# Side-chain replacements in a minibinder against a Flavobacteriaceae phospholipase/carboxylesterase

The starting design was a 66-residue minibinder that lay against a phospholipase/carboxylesterase from Flavobacteriaceae, touching it with three helices and a loop.

Target sequence: MHEEKTVSYTSQNTYYTLNKLAEKTTKIWLVCHGIGYLSPYFLEHFKKLDPERNYIIAPQAPSKYYQDKRYKYIGASWFTRLNTEMETHNVVRYLDEVYNNEIKERINKIEFIAMGYSQDVSAITRWLANSKISCDHLILHSGSVPEEFNESSFAKMNSTKITLLYGIKDPYISEKKIENQLSYLHSVFKKEINLIPFNGVHEVHEESLIALSE

Starting binder sequence: MSKQEQYYYDLFKEKLKEVKENLEKGDKERAKEILDMIPWGSVTPKSEEFKEVVKELQEIAKELNK

This is the structural model for those sequences.
Amino acid sequence: MHEEKTVSYTSQNTYYTLNKLAEKTTKIWLVCHGIGYLSPYFLEHFKKLDPERNYIIAPQAPSKYYQDKRYKYIGASWFTRLNTEMETHNVVRYLDEVYNNEIKERINKIEFIAMGYSQDVSAITRWLANSKISCDHLILHSGSVPEEFNESSFAKMNSTKITLLYGIKDPYISEKKIENQLSYLHSVFKKEINLIPFNGVHEVHEESLIALSE
Amino acid sequence: MSKQEQYYYDLFKEKLKEVKENLEKGDKERAKEILDMIPWGSVTPKSEEFKEVVKELQEIAKELNK
């Protein structure tokens, strides 16, 4: 019989930023990349946004691994099914520190946009549900919010705009799945969901990001 | 093709090869597992070669998720 035990220790993690945070900055984005990404490559999708007005923060998912047999390609992941509750607490603490470093002192001067992509809609939503931190706009890009939440989970986000952005040709997202997600999101957030379909597949849709940045 | 685009293009080509090999063996479950771990949209493909690899992978994903 083996036994799983835990221990606490201090660790560090990195994050990447795009553009300069300055007086002209009106929007700060915190964007959680999908499975197998690295955060600096995720930031490439935001390079066409107005650099004077938009400052983008891409936290690095904590679990890095090789994606190929020859150890050439590295990806990262936020969660697996293993120890998800404990890892949620770890991710929440990390993202809280990123927020405190970059956003907290400016929160009343800017629009704070939180975004998750694909499987890592779970990262952004688990963070916001388990933190004291709120945002002005939550963007759920091509992913499902985990079914673990209820009407009290996001009570602090009563004034937050919620956008569900998805590709109409996405092989992972059917019409029924969108209908079920909308019903669930209405029950959890108790407000209208800004539904934006785009003509595409399972991909980061830069045209929509530009539109949402304006 | 930029170095970043080349990096993901080469990775996606490897994944496409692995997916096809497993489909040839009749192992649809393993092919689907590989597809689910692909970092979809890690970079916007600009070259036609990369666009074709992504398109083929997406078509296979659509067929396997029917």
């Amino acid at each position: 019989m083996h036994e799983e035990k835990t221990v606490s220790y201090t660790s560090q993690n990195t994050y990447y930023t795009l553009n300069k945070l300055a007086e002209k900055t009106t929007k700060i984005w915190l964007v959680c990349h999908g499975i197998g990404y690295l955060s600096p490559y995720f930031l490439e999708h935001f390079k066409k946004l107005d650099p004077e007005r938009n400052y983008i923060i891409a936290p690095q998912a904590p679990s890095k691994y090789y994606q190929d047999k020859r150890y050439k390609y590295i990806g990262a992941s936020w969660f697996t099914r293993l120890n998800t509750e404990m890892e949620t607490h770890n991710v929440v603490r990390y993202l809280d520190e990123v927020y405190n470093n970059e956003i907290k002192e400016r929160i009343n001067k800017i629009e704070f946009i939180a975004m998750g992509y694909s499987q890592d809609v779970s990262a952004i939503t688990r963070w916001l549900a388990n933190s004291k931190i709120s945002c002005d706009h939550l963007i759920l890009h091509s992913g499902s919010v985990p079914e673990e939440f209820n009407e009290s989970s996001f009570a602090k986000m009563n004034s937050t705009k919620i956008t569900l952005l998805y590709g109409i040709k996405d092989p992972y997202i059917s019409e029924k799945k969108i209908e079920n997600q909308l019903s669930y999101l209405h029950s959890v957030f108790k407000k209208e969901i800004n539904l934006i379909p785009f003509n595409g597949v399972h991909e980061v849709h830069e045209e929509s990001l530009i539109a949402l940045s304006e | 093709m930029s170095k970043q685009e080349q990096y993901y293009y080469d990775l996606f080509k490897e994944k496409l090869k692995e997916v096809k090999e497993n489909l040839e063996k009749g192992d649809k479950e393993r092919a689907k597992e590989i597809l689910d771990m692909i970092p979809w949209g890690s970079v916007t493909p600009k070259s036609e070669e990369f666009k074709e690899v992504v398109k083929e992978l997406q078509e296979i994903a659509k067929e396997l998720n029917k």

Helix 1 of the binder rested on target Tyr41, Gln67 and Tyr73. The loop after helix 2 used Pro39 through Ser42 to pack and hydrogen-bond around target Tyr37. Helix 3 covered target Pro171, Tyr172 and Val201, and helix 2 also hydrogen-bonded to Tyr172. All complexes were computer models, so both the structures and the outcomes are predictions rather than measurements.

Replacements refer to binder positions. Each design was built on, and compared with, the running best, initially the starting design.

## N65D

The predicted effect of N65D was negative. Asn65, in helix 3, had packed on target Tyr172, whereas the aspartate design could not be placed reliably. A negative charge may be less welcome than a neutral amide beside this ring.

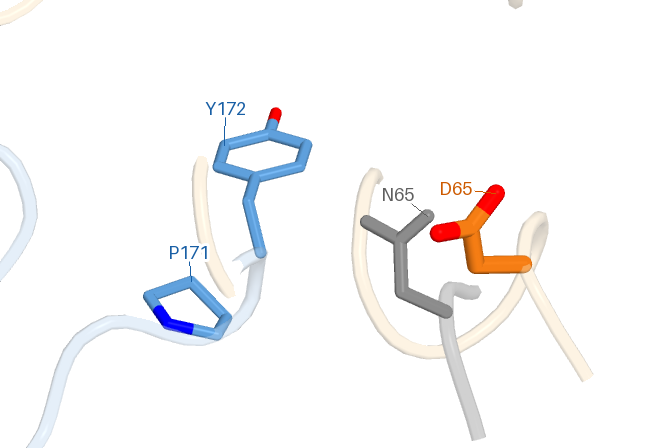
N65D near target Pro171 and Tyr172, with the old side chain in gray, the new one in orange and target residues in blue. These views use one predicted model apiece and draw its polar contacts as dashes; the text follows the consensus of the predictions, so the two can differ.

## Y7F+K15Q

Y7F+K15Q, both in helix 1, was inferior by the score. Phe7 still lay against target Tyr73 but lost the tyrosine's packing on Tyr41 and, lacking a hydroxyl, its hydrogen bond to the Ile74 backbone. Gln15 did not keep the lysine's bond to the target Gln67 backbone. Either replacement could have been responsible.

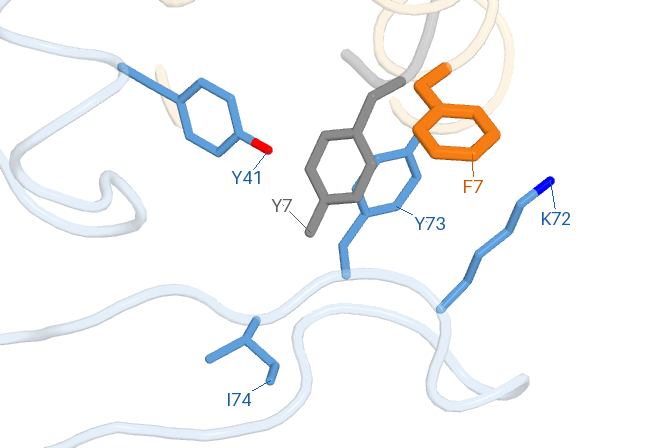
Y7F with target Tyr41, Lys72, Tyr73 and Ile74.

## D10W+T44K

D10W+T44K scored about level with the running best and was not kept. In helix 1, Asp10 had packed on target Tyr73, while the bulkier tryptophan only grazed Arg70 and Tyr73. In the loop, Thr44's hydrogen bond to target Glu206 gave way to a faint lysine contact with His45.

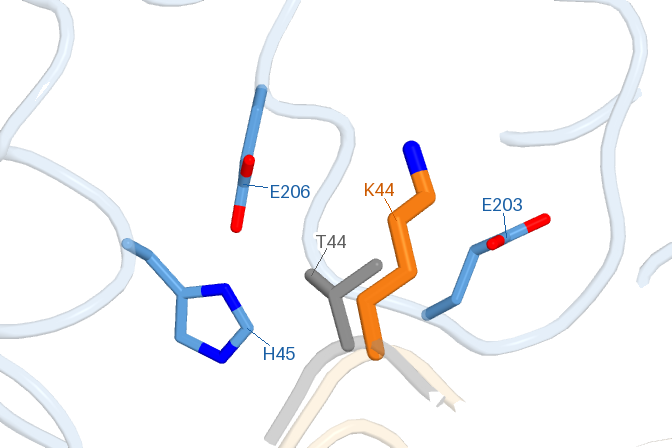
T44K with target His45, Glu203 and Glu206.

## M37R

The predicted effect of M37R was neutral, leaving the running best in place. Met37, in helix 2, had brushed target Gln67, and arginine brushed Ile35 as well. Such a marginal position apparently had room for a charge.

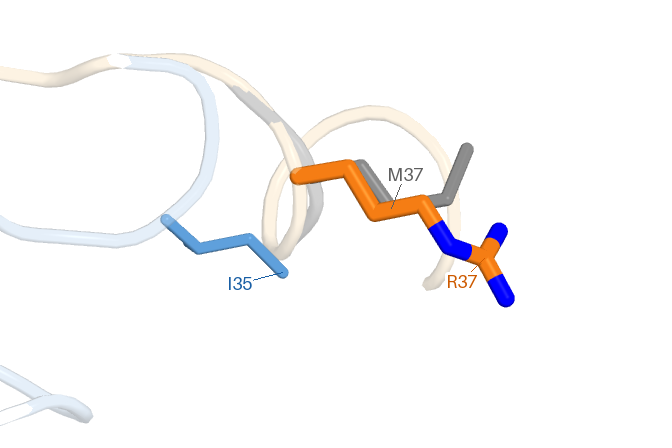
M37R beside target Ile35.

## Y8L+P39M

For Y8L+P39M, the predicted effect was negative. Leu8, in helix 1, packed on target Tyr37 instead of Tyr41. Met39 lost the proline's hold on target Gly36 and Tyr37. Backbone hydrogen bonds also vanished, from binder Leu35 to target Tyr172 and from binder Trp40 to target Tyr37 and Tyr117. Proline's rigid ring may have shaped the loop for these bonds, although its role was not isolated.

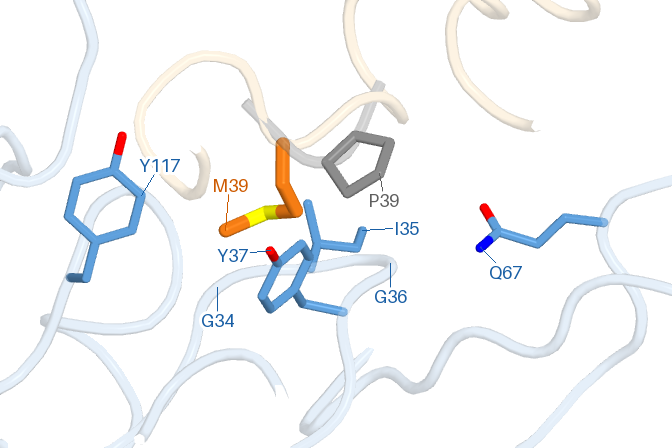
P39M with target Ile35, Gly36, Tyr37 and Tyr117.

## L11Y+P39F

L11Y+P39F was far inferior by the score. Leu11 had fitted against target Gln67 and Tyr73, and Pro39 against Gly36 and Tyr37. With aromatic rings at both positions, no dependable binding arrangement emerged. Crowding is a plausible but unconfirmed cause.

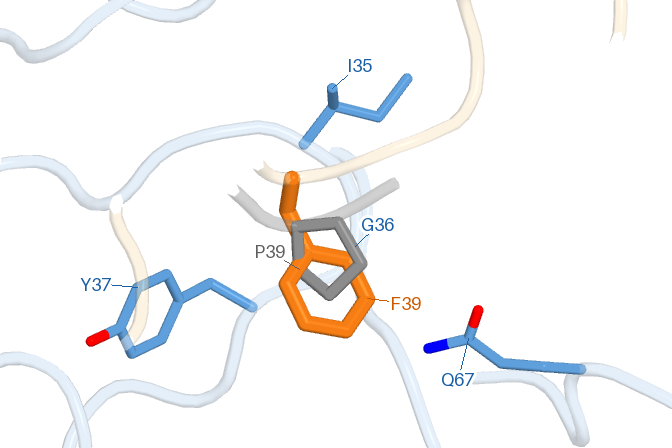
P39F with target Ile35, Gly36, Tyr37 and Gln67.

## D10N+Q58R

D10N+Q58R had a negative predicted effect. Asp10 had contacted target Tyr73, while Gln58, in helix 3, had packed on Pro171 and Val201 and hydrogen-bonded to the His202 backbone. A long, charged arginine may suit that largely nonpolar patch poorly, but the new complex was too uncertain to assign a cause.

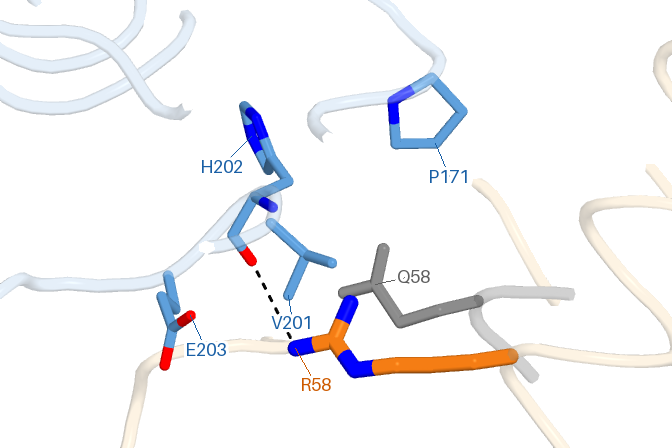
Q58R with target Pro171, Val201, His202 and Glu203.

## Y8E+L11Y

The predicted effect of Y8E+L11Y was strongly negative. It put a charge where Tyr8 had packed on target Tyr41, and a larger ring where Leu11 had met Gln67 and Tyr73. The binder's placement became uncertain. Both designs containing Tyr11 fell sharply, suggesting limited room there, though each carried a second replacement.

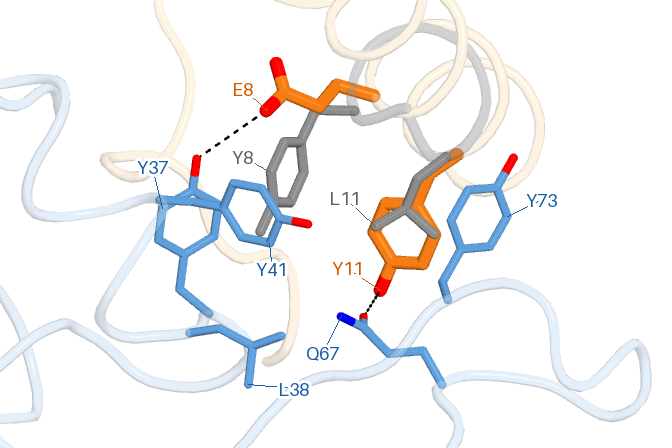
Y8E+L11Y with target Tyr37, Tyr41, Gln67 and Tyr73.

## Y8H+L11T

By the score, Y8H+L11T was inferior. His8 preserved packing on target Tyr41 and added Tyr37, but the shorter Thr11 scarcely reached Gln67 and Tyr73. Binder Thr44 also lost its hydrogen bond to target Glu206. Thinner nonpolar packing at position 11 may have contributed.

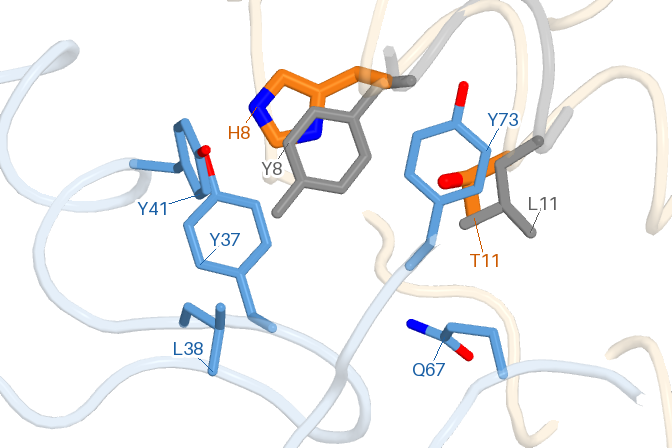
Y8H+L11T with target Tyr37, Tyr41, Gln67 and Tyr73.

## Q58H

The predicted effect of Q58H was positive, and this design became the running best. Histidine retained the packing on target Pro171 and Val201, although the hydrogen bond to the His202 backbone was absent from this model. A flat, mostly uncharged ring may cover the patch better than a flexible glutamine or arginine.

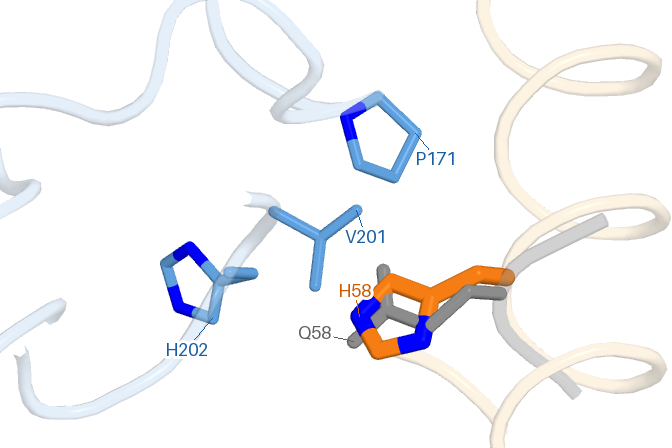
Q58H with target Pro171, Val201 and His202.

## Q4G+K62L

Q4G+K62L proved inferior by the score. Gln4, in helix 1, had packed on target Tyr41, which glycine hardly touched. Leu62, in helix 3, packed on target Pro171 more fully than lysine had, but binder Asp36 lost a backbone hydrogen bond to target Gln119. Glycine's missing side chain and tendency to loosen helices may have outweighed the new packing.

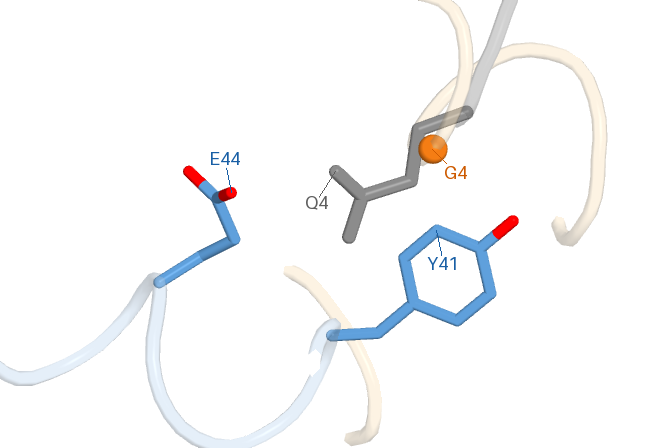
Q4G with target Tyr41 and Glu44.

## F12L+T44K

F12L+T44K was superior by the score, and both replacements joined His58 in the running best. Position 12, in helix 1, had no stable target contact before or after. Thr44 had lightly touched target His45 and Glu206, and Lys44 found no lasting partner. The contacts therefore did not explain the gain.

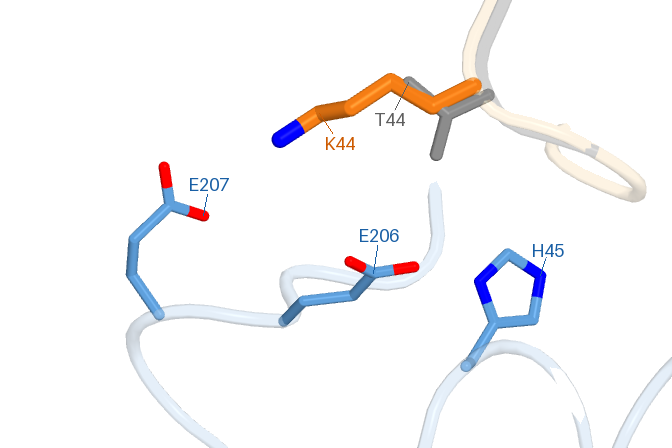
T44K with target His45, Glu206 and Glu207.

## S2E+W40Y

S2E+W40Y gave a negative predicted effect. Position 2, near the binder's N-terminus, stayed clear of the target. Tyr40 kept the tryptophan's packing and hydrogen bond with target Tyr172 but lost packing on His202 and backbone bonds to Tyr37 and Tyr117. Binder Asp36 and Asn65 also lost contact with Tyr172, with Asn65 bonding to the target Pro171 backbone instead. The larger indole ring probably spanned this site better.

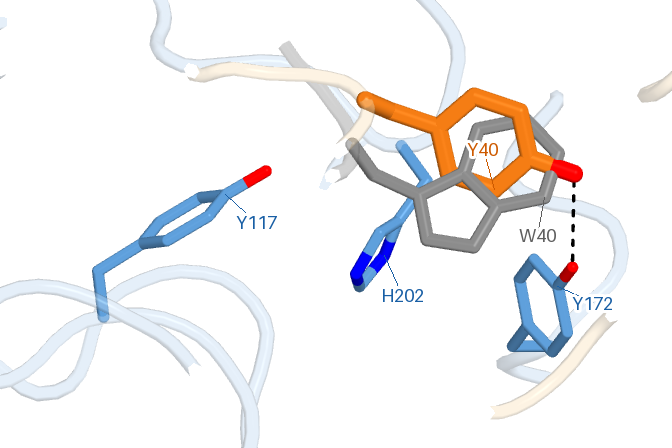
W40Y with target Tyr117, Tyr172 and His202.

## D36E+I38S

The predicted effect of D36E+I38S was strongly positive, and both replacements were carried forward. Glu36, in helix 2, kept the backbone hydrogen bond to target Gln119 but lost the aspartate's bond to Tyr172. In the loop, Ser38 only skimmed target Ile35, as isoleucine had.

The wider interface shifted. Binder Trp40 gained packing on target Pro171, and binder Lys44 on target Glu44. The backbone bond to target Tyr117 passed from binder Trp40 to Gly41, which released target His45. Binder His58 lost a bond to the target His202 backbone that had been present in the preceding running best. The loop may have settled into a better fit, but neither replacement could be credited alone.

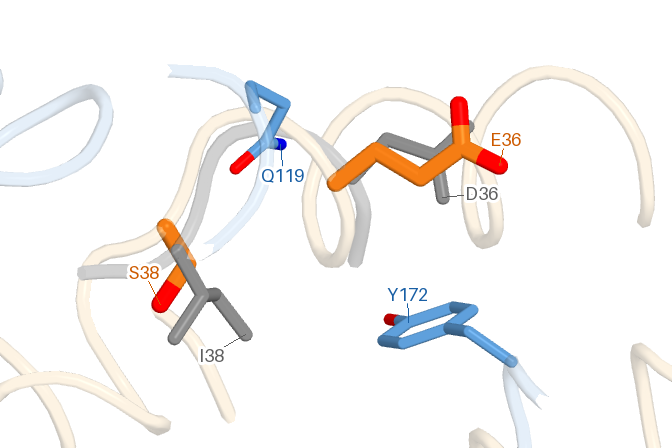
D36E+I38S with target Gln119 and Tyr172.

## S42W+N65D

S42W+N65D came out far inferior by the score. Trp42 kept the serine's contacts with target Tyr37 and His45 and added packing on Gly34, Ile35, Tyr117 and Ser118, while Asp65 still lay on Tyr172. Binder Gly41 gained a backbone bond with target Val204, but binder Trp40 lost its hydrogen bond to Tyr172. The extra bulk may have displaced the loop, although N65D had already been unfavorable alone.

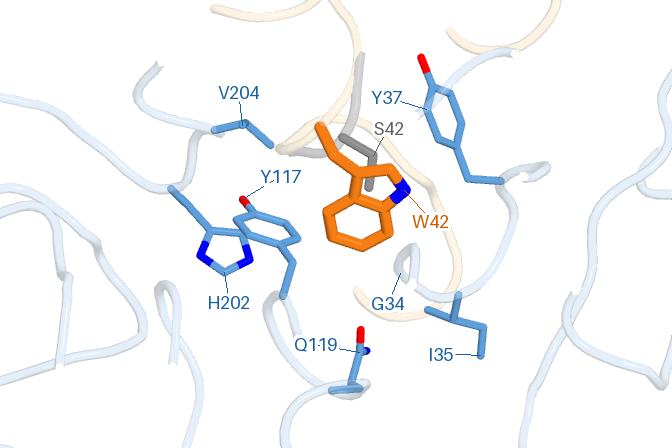
S42W with target Gly34, Ile35, Tyr37, Tyr117 and Val204.

## S42V

S42V had a strongly negative predicted effect. Valine packed on target Tyr37, Phe42 and Tyr117 and kept the backbone bond to His45, but lost the one to Tyr37. Binder Gly41 again bonded to target Val204, and binder Val43 met Tyr37, while Lys44 left target Glu44. As with tryptophan, added packing accompanied a poorer prediction, suggesting that the loop needed a small, polar residue here.

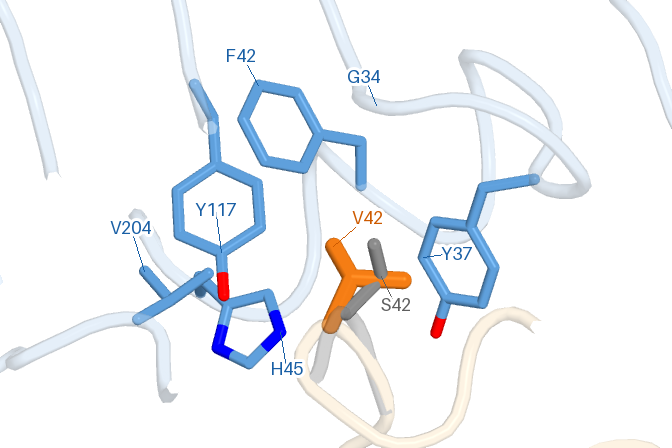
S42V with target Tyr37, Phe42, His45, Tyr117 and Val204.

## The final design and the target's preferences

The best design overall carried F12L+D36E+I38S+T44K+Q58H. It was far superior to the start by the score, and its interface was modeled with confidence.

Final binder sequence: MSKQEQYYYDLLKEKLKEVKENLEKGDKERAKEILEMSPWGSVKPKSEEFKEVVKELHEIAKELNK

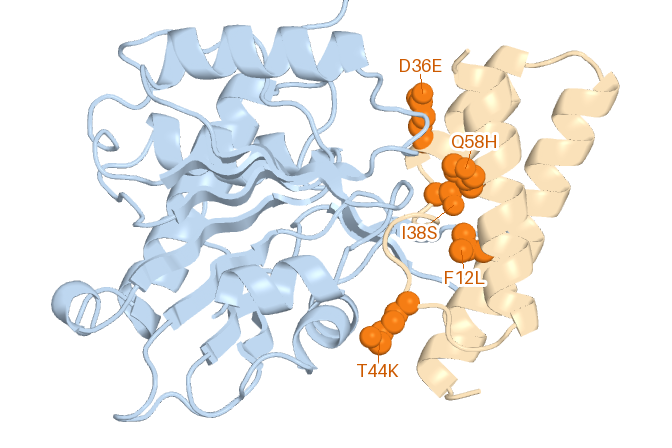
The final complex, with the target in pale blue, the binder in pale orange and side chains that differ from the start as orange spheres.

In the binder's loop, the predictions favored rigid Pro39 against target Gly36 and Tyr37, the broad ring of Trp40 across Pro171, Tyr172 and His202, and small, polar Ser42 beside Tyr37 and His45. Binder Glu36 and Ser38 were favored as a pair. So were Leu12 and Lys44, the latter forming a salt bridge with target Glu206 in the final model despite lying near target Lys48.

In helix 1, they favored Gln4 and Tyr8 against target Tyr41, medium-sized nonpolar Leu11 against Gln67 and Tyr73, and hydrogen-bond donors Tyr7 and Lys15 for the Ile74 and Gln67 backbones, though these positions were only varied in pairs. In helix 3, they favored the His58 ring on target Pro171 and Val201 and neutral Asn65 on Tyr172.

The clearest predicted liabilities were valine at binder position 42 and aspartate at 65. Paired replacements also argued against aromatic bulk at 11, 39 and 42, a smaller ring at 40, and glycine at 4.